# Shaping a minibinder against an HxlR-type protein

The target is the HTH hxlR-type domain-containing protein from Kibdelosporangium sp. MJ126-NF4.

Target sequence: MTGWSLPHQQAVSEAVNLLKGKWTLPVLAALALGERQNKDILTSINSHIASTDGDSNALSHRVLTDTLQRATEDGLIERNAEHGTFGAVRYRLTTKGRSLLRAIFPLAKWGLQYYGPS

Starting binder: SMTVRERIREIMRYAGEQADEIEARLEEAESDEELEEADDAMIRFMAQQMLASLRILNEEGLL

Here is the predicted structure of the unmutated complex.
């Protein structure tokens, strides 16, 4: 059998691993709407939660930093620090990151079929 | 007030309508510019859906 093979299963597993992590997709989503500094990513995500101050469900700076590190290592986003500029580290989606979001679109439609309105 | 199920259902209905519109734009695009615009709309749609769901999940203790 050469259709569905071990390389196909491994590729799917690799792709799924890119999406693990509570905050990976929200971070990619925030950056899909524009290139952002760390603080702006945090503010954007937490404003959508619309929760009270000190809510333990809000994204912390430490967790965001870990998430950004991992997403950068996975090639989904890139970190751009201007030489000689302090505090101006910006993040943006890479081509790989944008294509990952694009690849999820059919999955979202699949989910609507099984979990959508009736 | 609205239940969690009712709020999720409304969000998913709107998402389905937007997804259908985006698919139609992709299918009807005849230039590179039209394809790029539809692709960008797809990416923004996914982003908006992901972020919009956070409020509901948090309010229901699921986040």
């Amino acid at each position: 059998m050469t259709g569905w093979s071990l390389p196909h299963q491994q590729a799917v597993s690799e792709a799924v691993n890119l999406l693990k992590g509570k905050w990976t997709l929200p971070v990619l989503a925030a950056l899909a709407l524009g290139e952002r500094q760390n603080k702006d990513i945090l503010t954007s995500i937490n404003s959508h939660i619309a929760s009270t101050d000190g809510d333990s469900n809000a994204l912390s700076h430490r967790v965001l930093t870990d998430t950004l590190q991992r997403a950068t290592e996975d090639g989904l986003i890139e970190r751009n620090a201007e030489h000689g500029t302090f505090g101006a580290v910006r993040y943006r989606l890479t081509t790989k990151g944008r294509s990952l979001l694009r690849a999820i679109f059919p999955l979202a439609k699949w989910g609507l079929q099984y979990y959508g309105p009736s | 007030s609205m239940t969690v199920r009712e709020r999720i259902r409304e969000i998913m209905r709107y998402a389905g309508e937007q997804a259908d519109e985006i698919e139609a734009r992709l299918e009807e695009a005849e230039s590179d510019e039209e394809l790029e615009e539809a692709d960008d709309a797809m990416i923004r749609f996914m982003a908006q859906q992901m972020l919009a769901s956070l409020r509901i999940l948090n309010e229901e203790g699921l986040l």

Every structure and binding effect described here is computed, not measured.

## Around the target's F105, K109 and A29

The first design changes M to A at position 42, which is predicted to render the binder more potent. In the binder's second helix, M42 lies against the target's R102 and F105. Alanine keeps only F105, but the binder's L26 now reaches that ring too, and its M50 meets the target's I104. Trimming a long side chain may let its neighbours settle closer. A42 is kept in the working design, the best so far and the base for each new mutation.

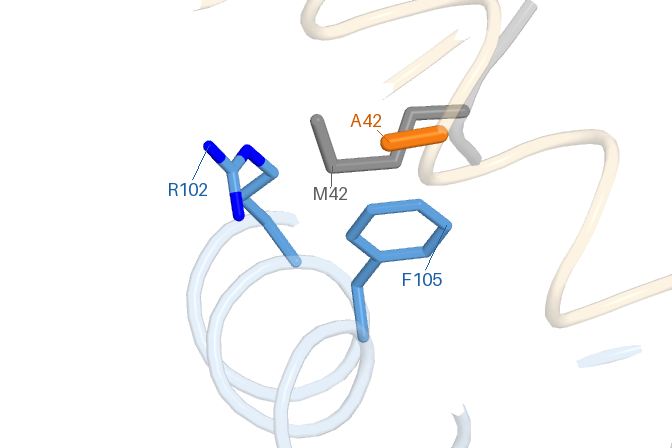
M to A at position 42 beside the target's R102 and F105, with the old side chain in gray, the new one in orange and target residues in blue. The close-ups each come from a single predicted structure, whose polar contacts are dashed; some don't hold up in repeat predictions, and the text doesn't count them.

Against the target, E to Q at position 23 makes for an essentially unchanged binder in the prediction. E23, in the binder's first helix, forms a salt bridge with the target's K109. Glutamine loses the charge but still rests against the lysine, suggesting that this ion pair adds little. The working design keeps E23.

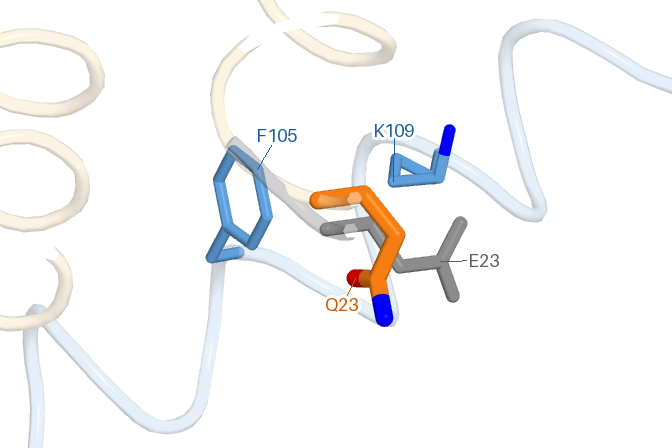
E to Q at position 23, with the target's F105 and K109.

With A to W at position 47, the binder's hold is expected to loosen greatly. The small A47, midway along the second helix, sits directly against the target's A29, and the tryptophan variant cannot be placed reliably on the target. Two facing alanines imply a close approach, probably too close to admit a bulky double ring. A47 stays.

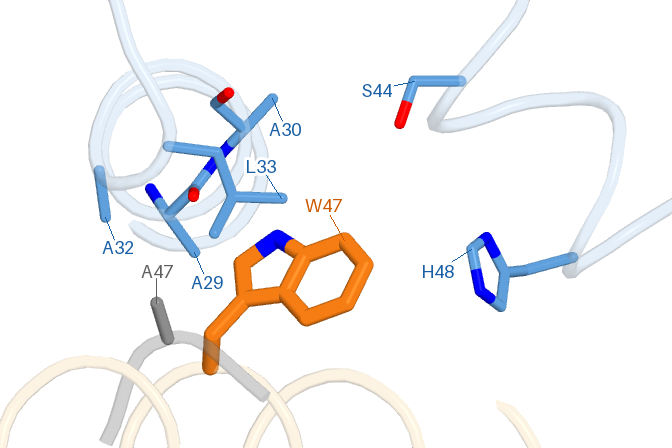
A to W at position 47, with target residues including A29, L33 and H48.

## Near the target's C-terminal end

In the variant with M to Q at position 12, the modelled bond with the target is about as strong as in the working design. From the first helix, M12 touches the target's G116 and P117, while glutamine touches only P117. This spot seems to tolerate a neutral polar side chain of similar length. The mutation is not carried forward.

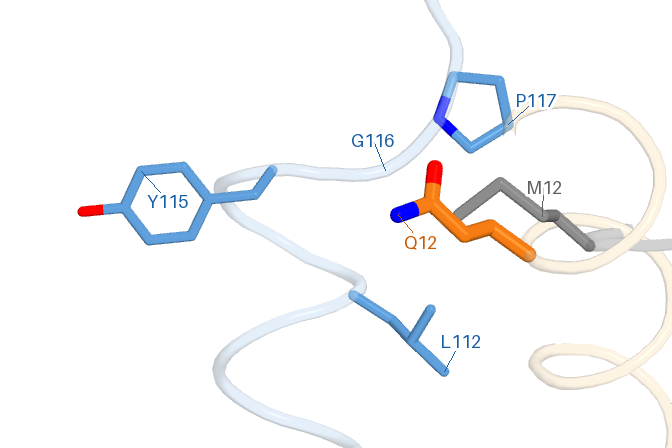
M to Q at position 12, with the target's L112, Y115, G116 and P117.

The design combining M to E at position 12, I to L at position 22 and R to F at position 44 is predicted to bind far worse. Beforehand, the binder's M12 meets the target's G116 and P117, its I22 meets F105, and its R44 meets L33. Afterwards there is no dependable arrangement of the complex to inspect. The added negative charge, the shifted branch or the new aromatic ring could each be responsible, and all are dropped.

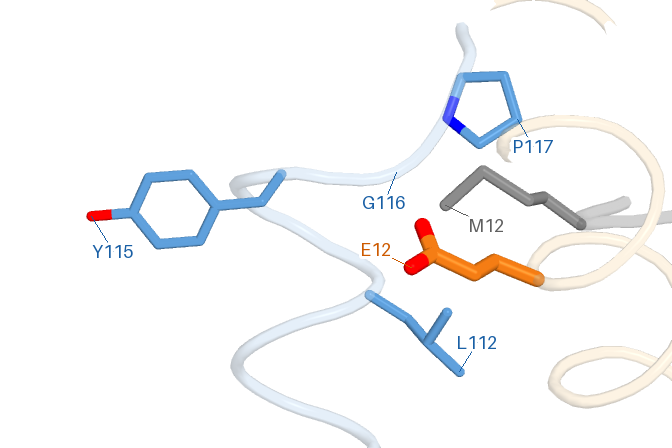
M to E at position 12, with the variant laid onto the earlier design's pose near the target's L112, Y115, G116 and P117.

## Along the target's R98 to F105

According to the prediction, I to A at position 43 makes the binder much worse at holding the target. I43 projects from the second helix against the target's R98, L101 and R102, and with alanine the binder's placement becomes uncertain. Arginines have long hydrocarbon stems, which together with a leucine can cradle a nonpolar side chain. Alanine is presumably too small to fill that cradle, and I43 stays.

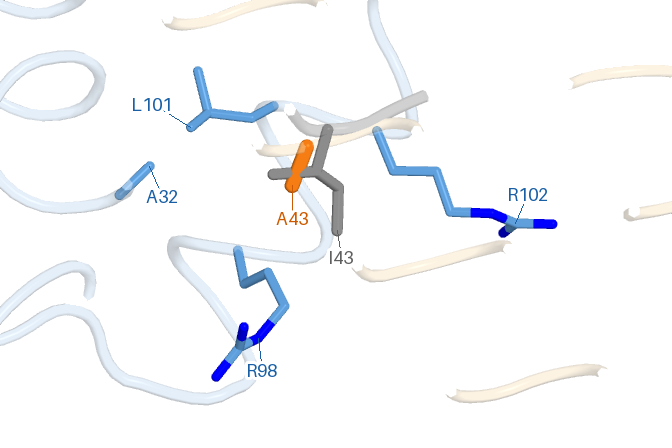
I to A at position 43, with the target's A32, R98, L101 and R102.

Changing L to D at position 26 renders the binder less potent in the model. L26, in the first helix, lies against the target's R102 and F105, whereas aspartate only grazes R102. The binder's M12 loses the target's G116 and P117, and its I22 loses F105, although its M46 gains R102 and its Q48 gains L33. A short, charged side chain appears to unsettle the first helix's packing. The working design retains L26.

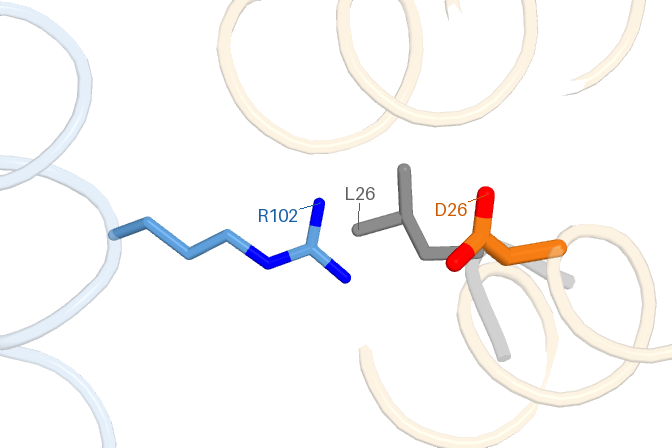
L to D at position 26 near the target's R102, with the old binder laid onto the new pose.

## The target's P26 and H48 surface

Against the target, D to E at position 39, M to V at position 50 and A to G at position 52 together make for a better predicted binder. All sit in the second helix. The binder's E39 preserves the salt bridge to the target's R102, and position 52 only brushes the target's H48 either way.

The clearest shift is at position 50, where valine keeps the target's L25 and A29, gives up L101 and I104, and picks up P26. The binder's L51 also gains P26, and its Q48 reaches the target's L33. A compact valine may seat the helix better here, but no design separates its effect from the others. All three mutations join the working design.

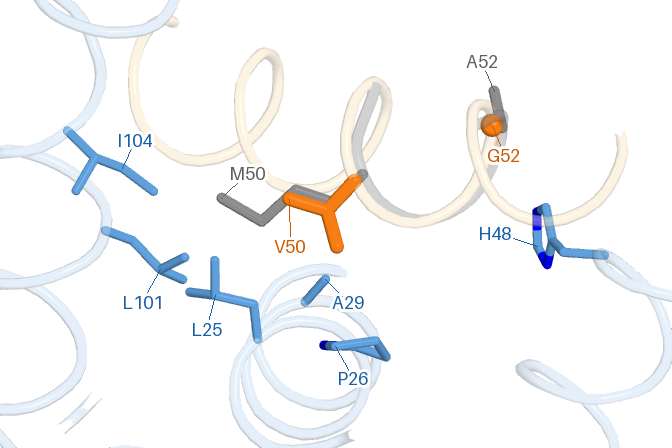
M to V at position 50 and A to G at position 52, with the target's L25, P26, A29, H48, L101 and I104.

When R to K at position 9, E to Q at position 39 and L to W at position 54 are present, the computed hold loosens sharply. In the working design, R9 rests on the target's P117, E39 pairs with its R102, and L54 nestles among its P26, H48 and I49. The variant yields no trustworthy bound structure. Crowding by tryptophan is a plausible cause, though the lost charge at position 39 or the change at position 9 may contribute. None is kept.

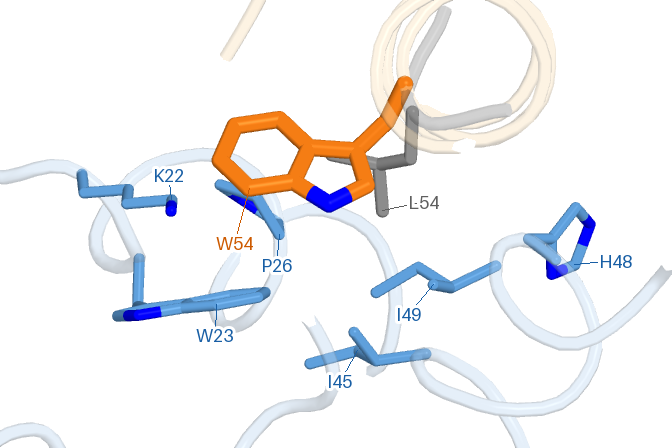
L to W at position 54, with target residues including W23, P26, H48 and I49.

## From the target's I104 to P117

With E to Q at position 23, now made in the updated working design, the predicted bond is about as strong as without it. The salt bridge to the target's K109 again gives way to simple contact. Far along the binder, N58 gains a hydrogen bond to the target's D55, with no evident net benefit. E23 stays.

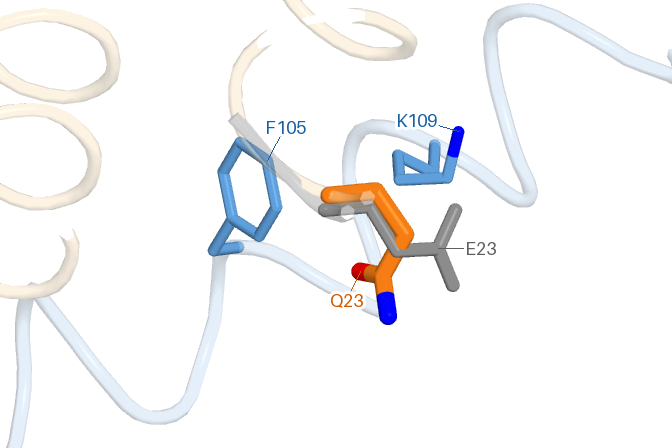
E to Q at position 23, beside the target's F105 and K109.

The variant with M to V at position 46 is predicted to bind better. In the second helix, M46 touches the target's I104, F105 and A108. Valine lets go of A108 and keeps the others, while the binder's A15 comes into contact with the target's L112. As at position 42, a shorter nonpolar side chain may allow the first helix to sit more snugly. V46 enters the working design.

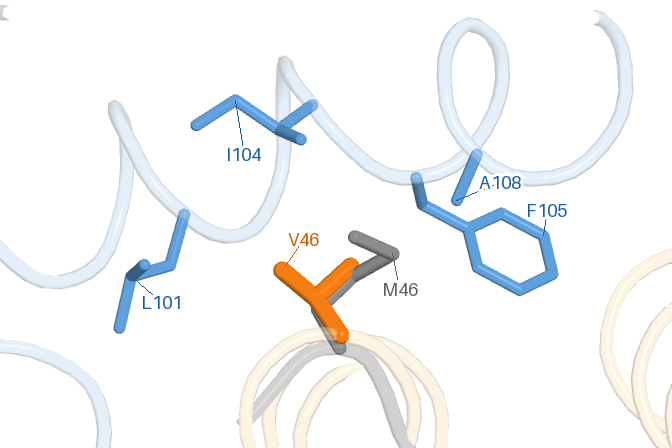
M to V at position 46, with the target's L101, I104, F105 and A108.

According to the prediction, M to L at position 12, D to E at position 40 and L to K at position 57 leave the binder no better or worse at holding the target. The binder's L12 adds the target's L112 to G116 and P117. In the second helix, E40 maintains the salt bridge with the target's R98, and position 57 makes no lasting contact before or after. The interface chemistry is largely preserved, and the working design stays as it is.

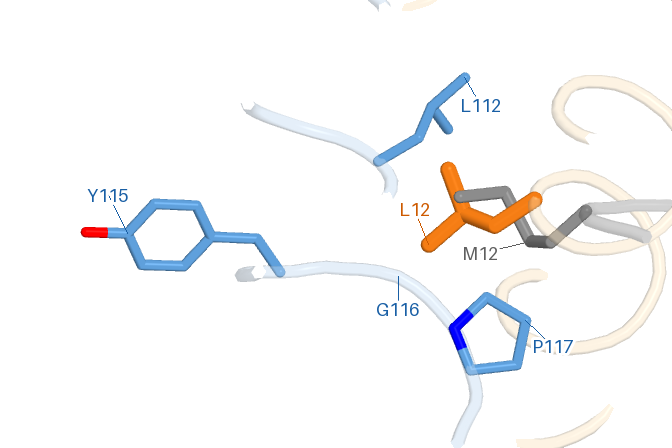
M to L at position 12, with the target's L112, Y115, G116 and P117.

Together, R to A at position 44, V to F at position 46 and Q to E at position 48 render the binder far less potent in the model. Along the second helix, A44 nearly loses the target's L33, while E48 still touches it. F46 keeps the target's I104 and reaches L25, L101 and A108, but leaves F105, and the binder's A15 parts from the target's L112. The ring may prop the surfaces apart, which would fit valine's advantage over methionine, but the accompanying mutations could share the blame. All are discarded.

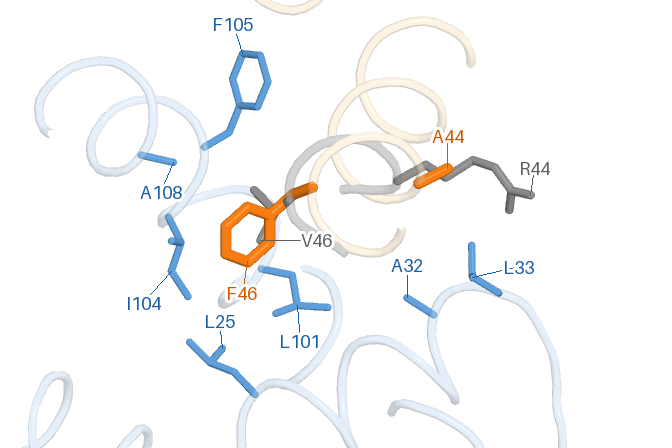
V to F at position 46 and R to A at position 44, with target residues including L25, L33, I104 and F105.

On its own, M to L at position 12 makes for a binder of about unchanged predicted strength. Leucine again touches the target's L112 as well as G116 and P117. Since glutamine also makes little difference here, the exact packing at this end seems to count for little. M12 stays.

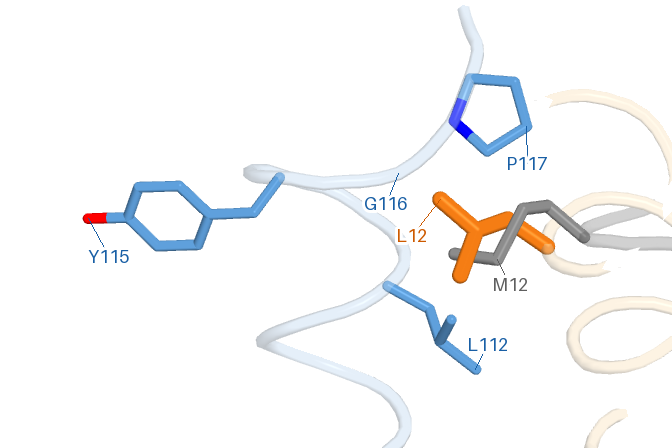
M to L at position 12, beside the target's L112, Y115, G116 and P117.

## The target's arginines, R98 and R102

With I to D at position 43 in place, the binder's hold is expected to loosen greatly. Aspartate forms salt bridges with the target's R98 and R102 and still lies against R102, but loses isoleucine's packing with R98 and L101. The binder's V46 picks up L101, while its L26 loses the target's R102 and F105. Taken with the alanine result, this suggests that the site needs nonpolar bulk, which complementary charge cannot replace. I43 is retained.

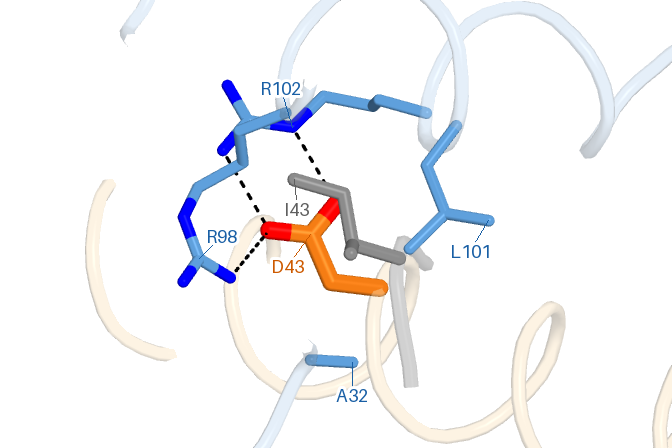
I to D at position 43, with the target's A32, R98, L101 and R102.

In the design with M to L at position 12, A to E at position 15 and L to E at position 26, the modelled bond is weaker than in the working design. The binder's L12 keeps the target's G116 and P117, but its E15 scarcely reaches L112. Its E26 trades packing against R102 and F105 for a salt bridge to R102, which its A42 now touches too. Because L12 alone is neutral, one or both glutamates are the likely cause, echoing aspartate at position 26. The set is dropped.

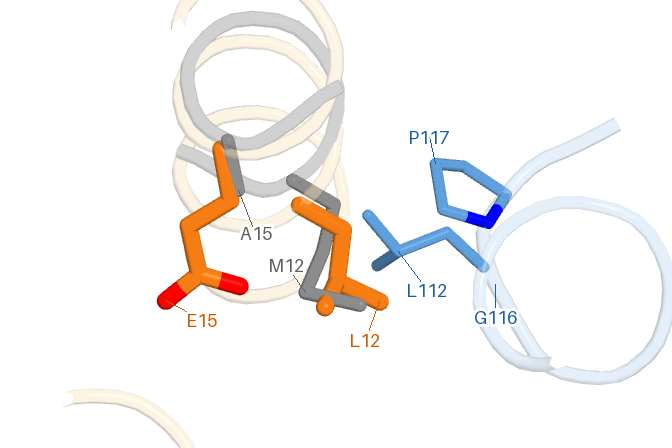
M to L at position 12 and A to E at position 15, with the target's L112, G116 and P117.

The variant with only D to E at position 40 is predicted to bind about as well as the working design. Either acid forms a salt bridge with the target's R98, whose flexible side chain can probably absorb the difference in length. D40 stays.

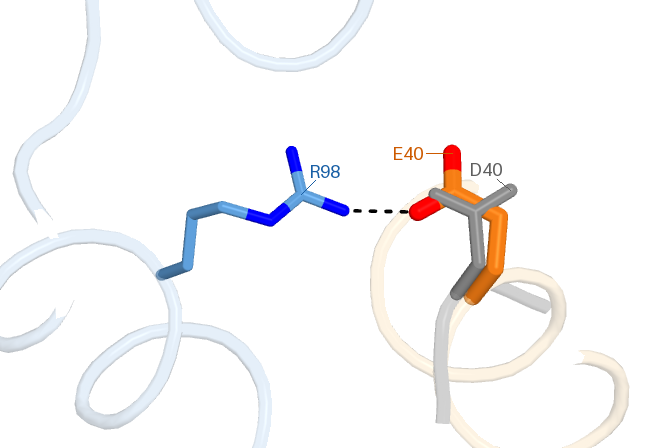
D to E at position 40, with the target's R98.

## The binder's first helix against F105 and K109

According to the prediction, A to G at position 19, I to Y at position 22 and L to F at position 26 make the binder much worse at holding the target. Where the binder's A19 touches the target's F105 and K109, glycine merely skims F105. The binder's Y22 keeps F105, but its F26 retains only R102. Its A15 and L51 also lose the target's L112 and P26, respectively. Glycine may weaken the helix and the larger rings may displace it, but these effects cannot be separated. None is adopted.

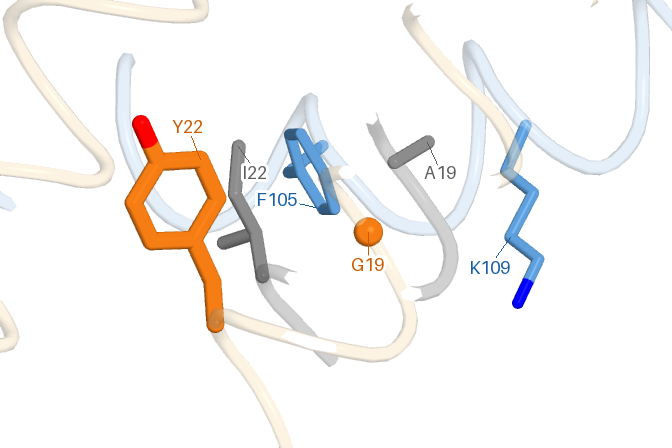
A to G at position 19 and I to Y at position 22, with the target's F105 and K109.

Made with V46 now in place, E to Q at position 23 renders the binder neither more nor less potent in the model. Glutamine once more touches the target's K109 without a salt bridge, so this charge looks dispensable in every background tried. The working design is unchanged.

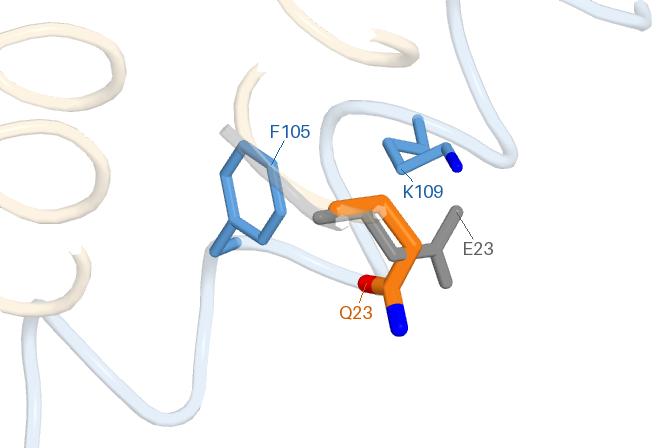
E to Q at position 23, shown with the target's F105 and K109.

## The interface as a whole

The best design carries D to E at position 39, M to A at position 42, M to V at positions 46 and 50, and A to G at position 52. It is predicted to bind far better than the starting binder, and its interface is modelled with confidence.

Final sequence: SMTVRERIREIMRYAGEQADEIEARLEEAESDEELEEAEDAAIRFVAQQVLGSLRILNEEGLL

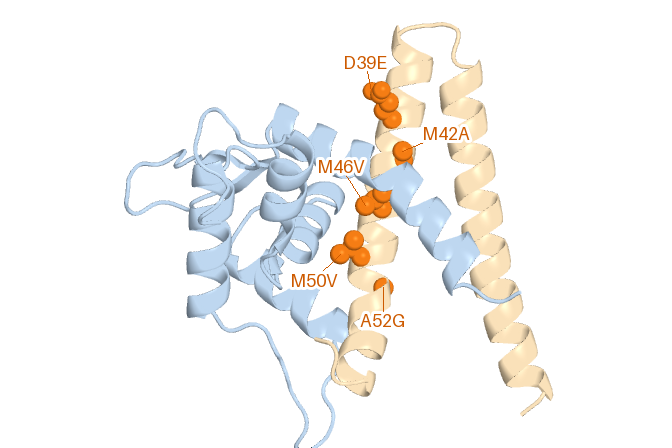
The final complex, with the target in pale blue, the binder in pale orange and side chains that differ from the start as orange spheres.

The predictions favor a closely fitted, nonpolar face on the binder's second helix. Position 43 needs the hydrophobic bulk of isoleucine against the target's R98, L101 and R102. Its neighbours do better compact: alanine at 42 and valine at 46 by the target's F105, and alanine at 47 opposite A29. Valine at 50 and leucine at 54 cover the surface around the target's P26, though both are tested only alongside other mutations. On the first helix, the predictions favor leucine at 26, with the binder's A19 and I22 completing the packing around the target's F105.

The periphery is more forgiving, accepting methionine, leucine or glutamine at binder position 12, glutamate or glutamine at 23, and either acid at 40. The predictions argue against tryptophan at 47, alanine at 43, and acids at 43 or 26, and less directly against new aromatic rings elsewhere in the contact face. Even beside this target's arginines, they favor keeping nonpolar packing over trading it for a salt bridge.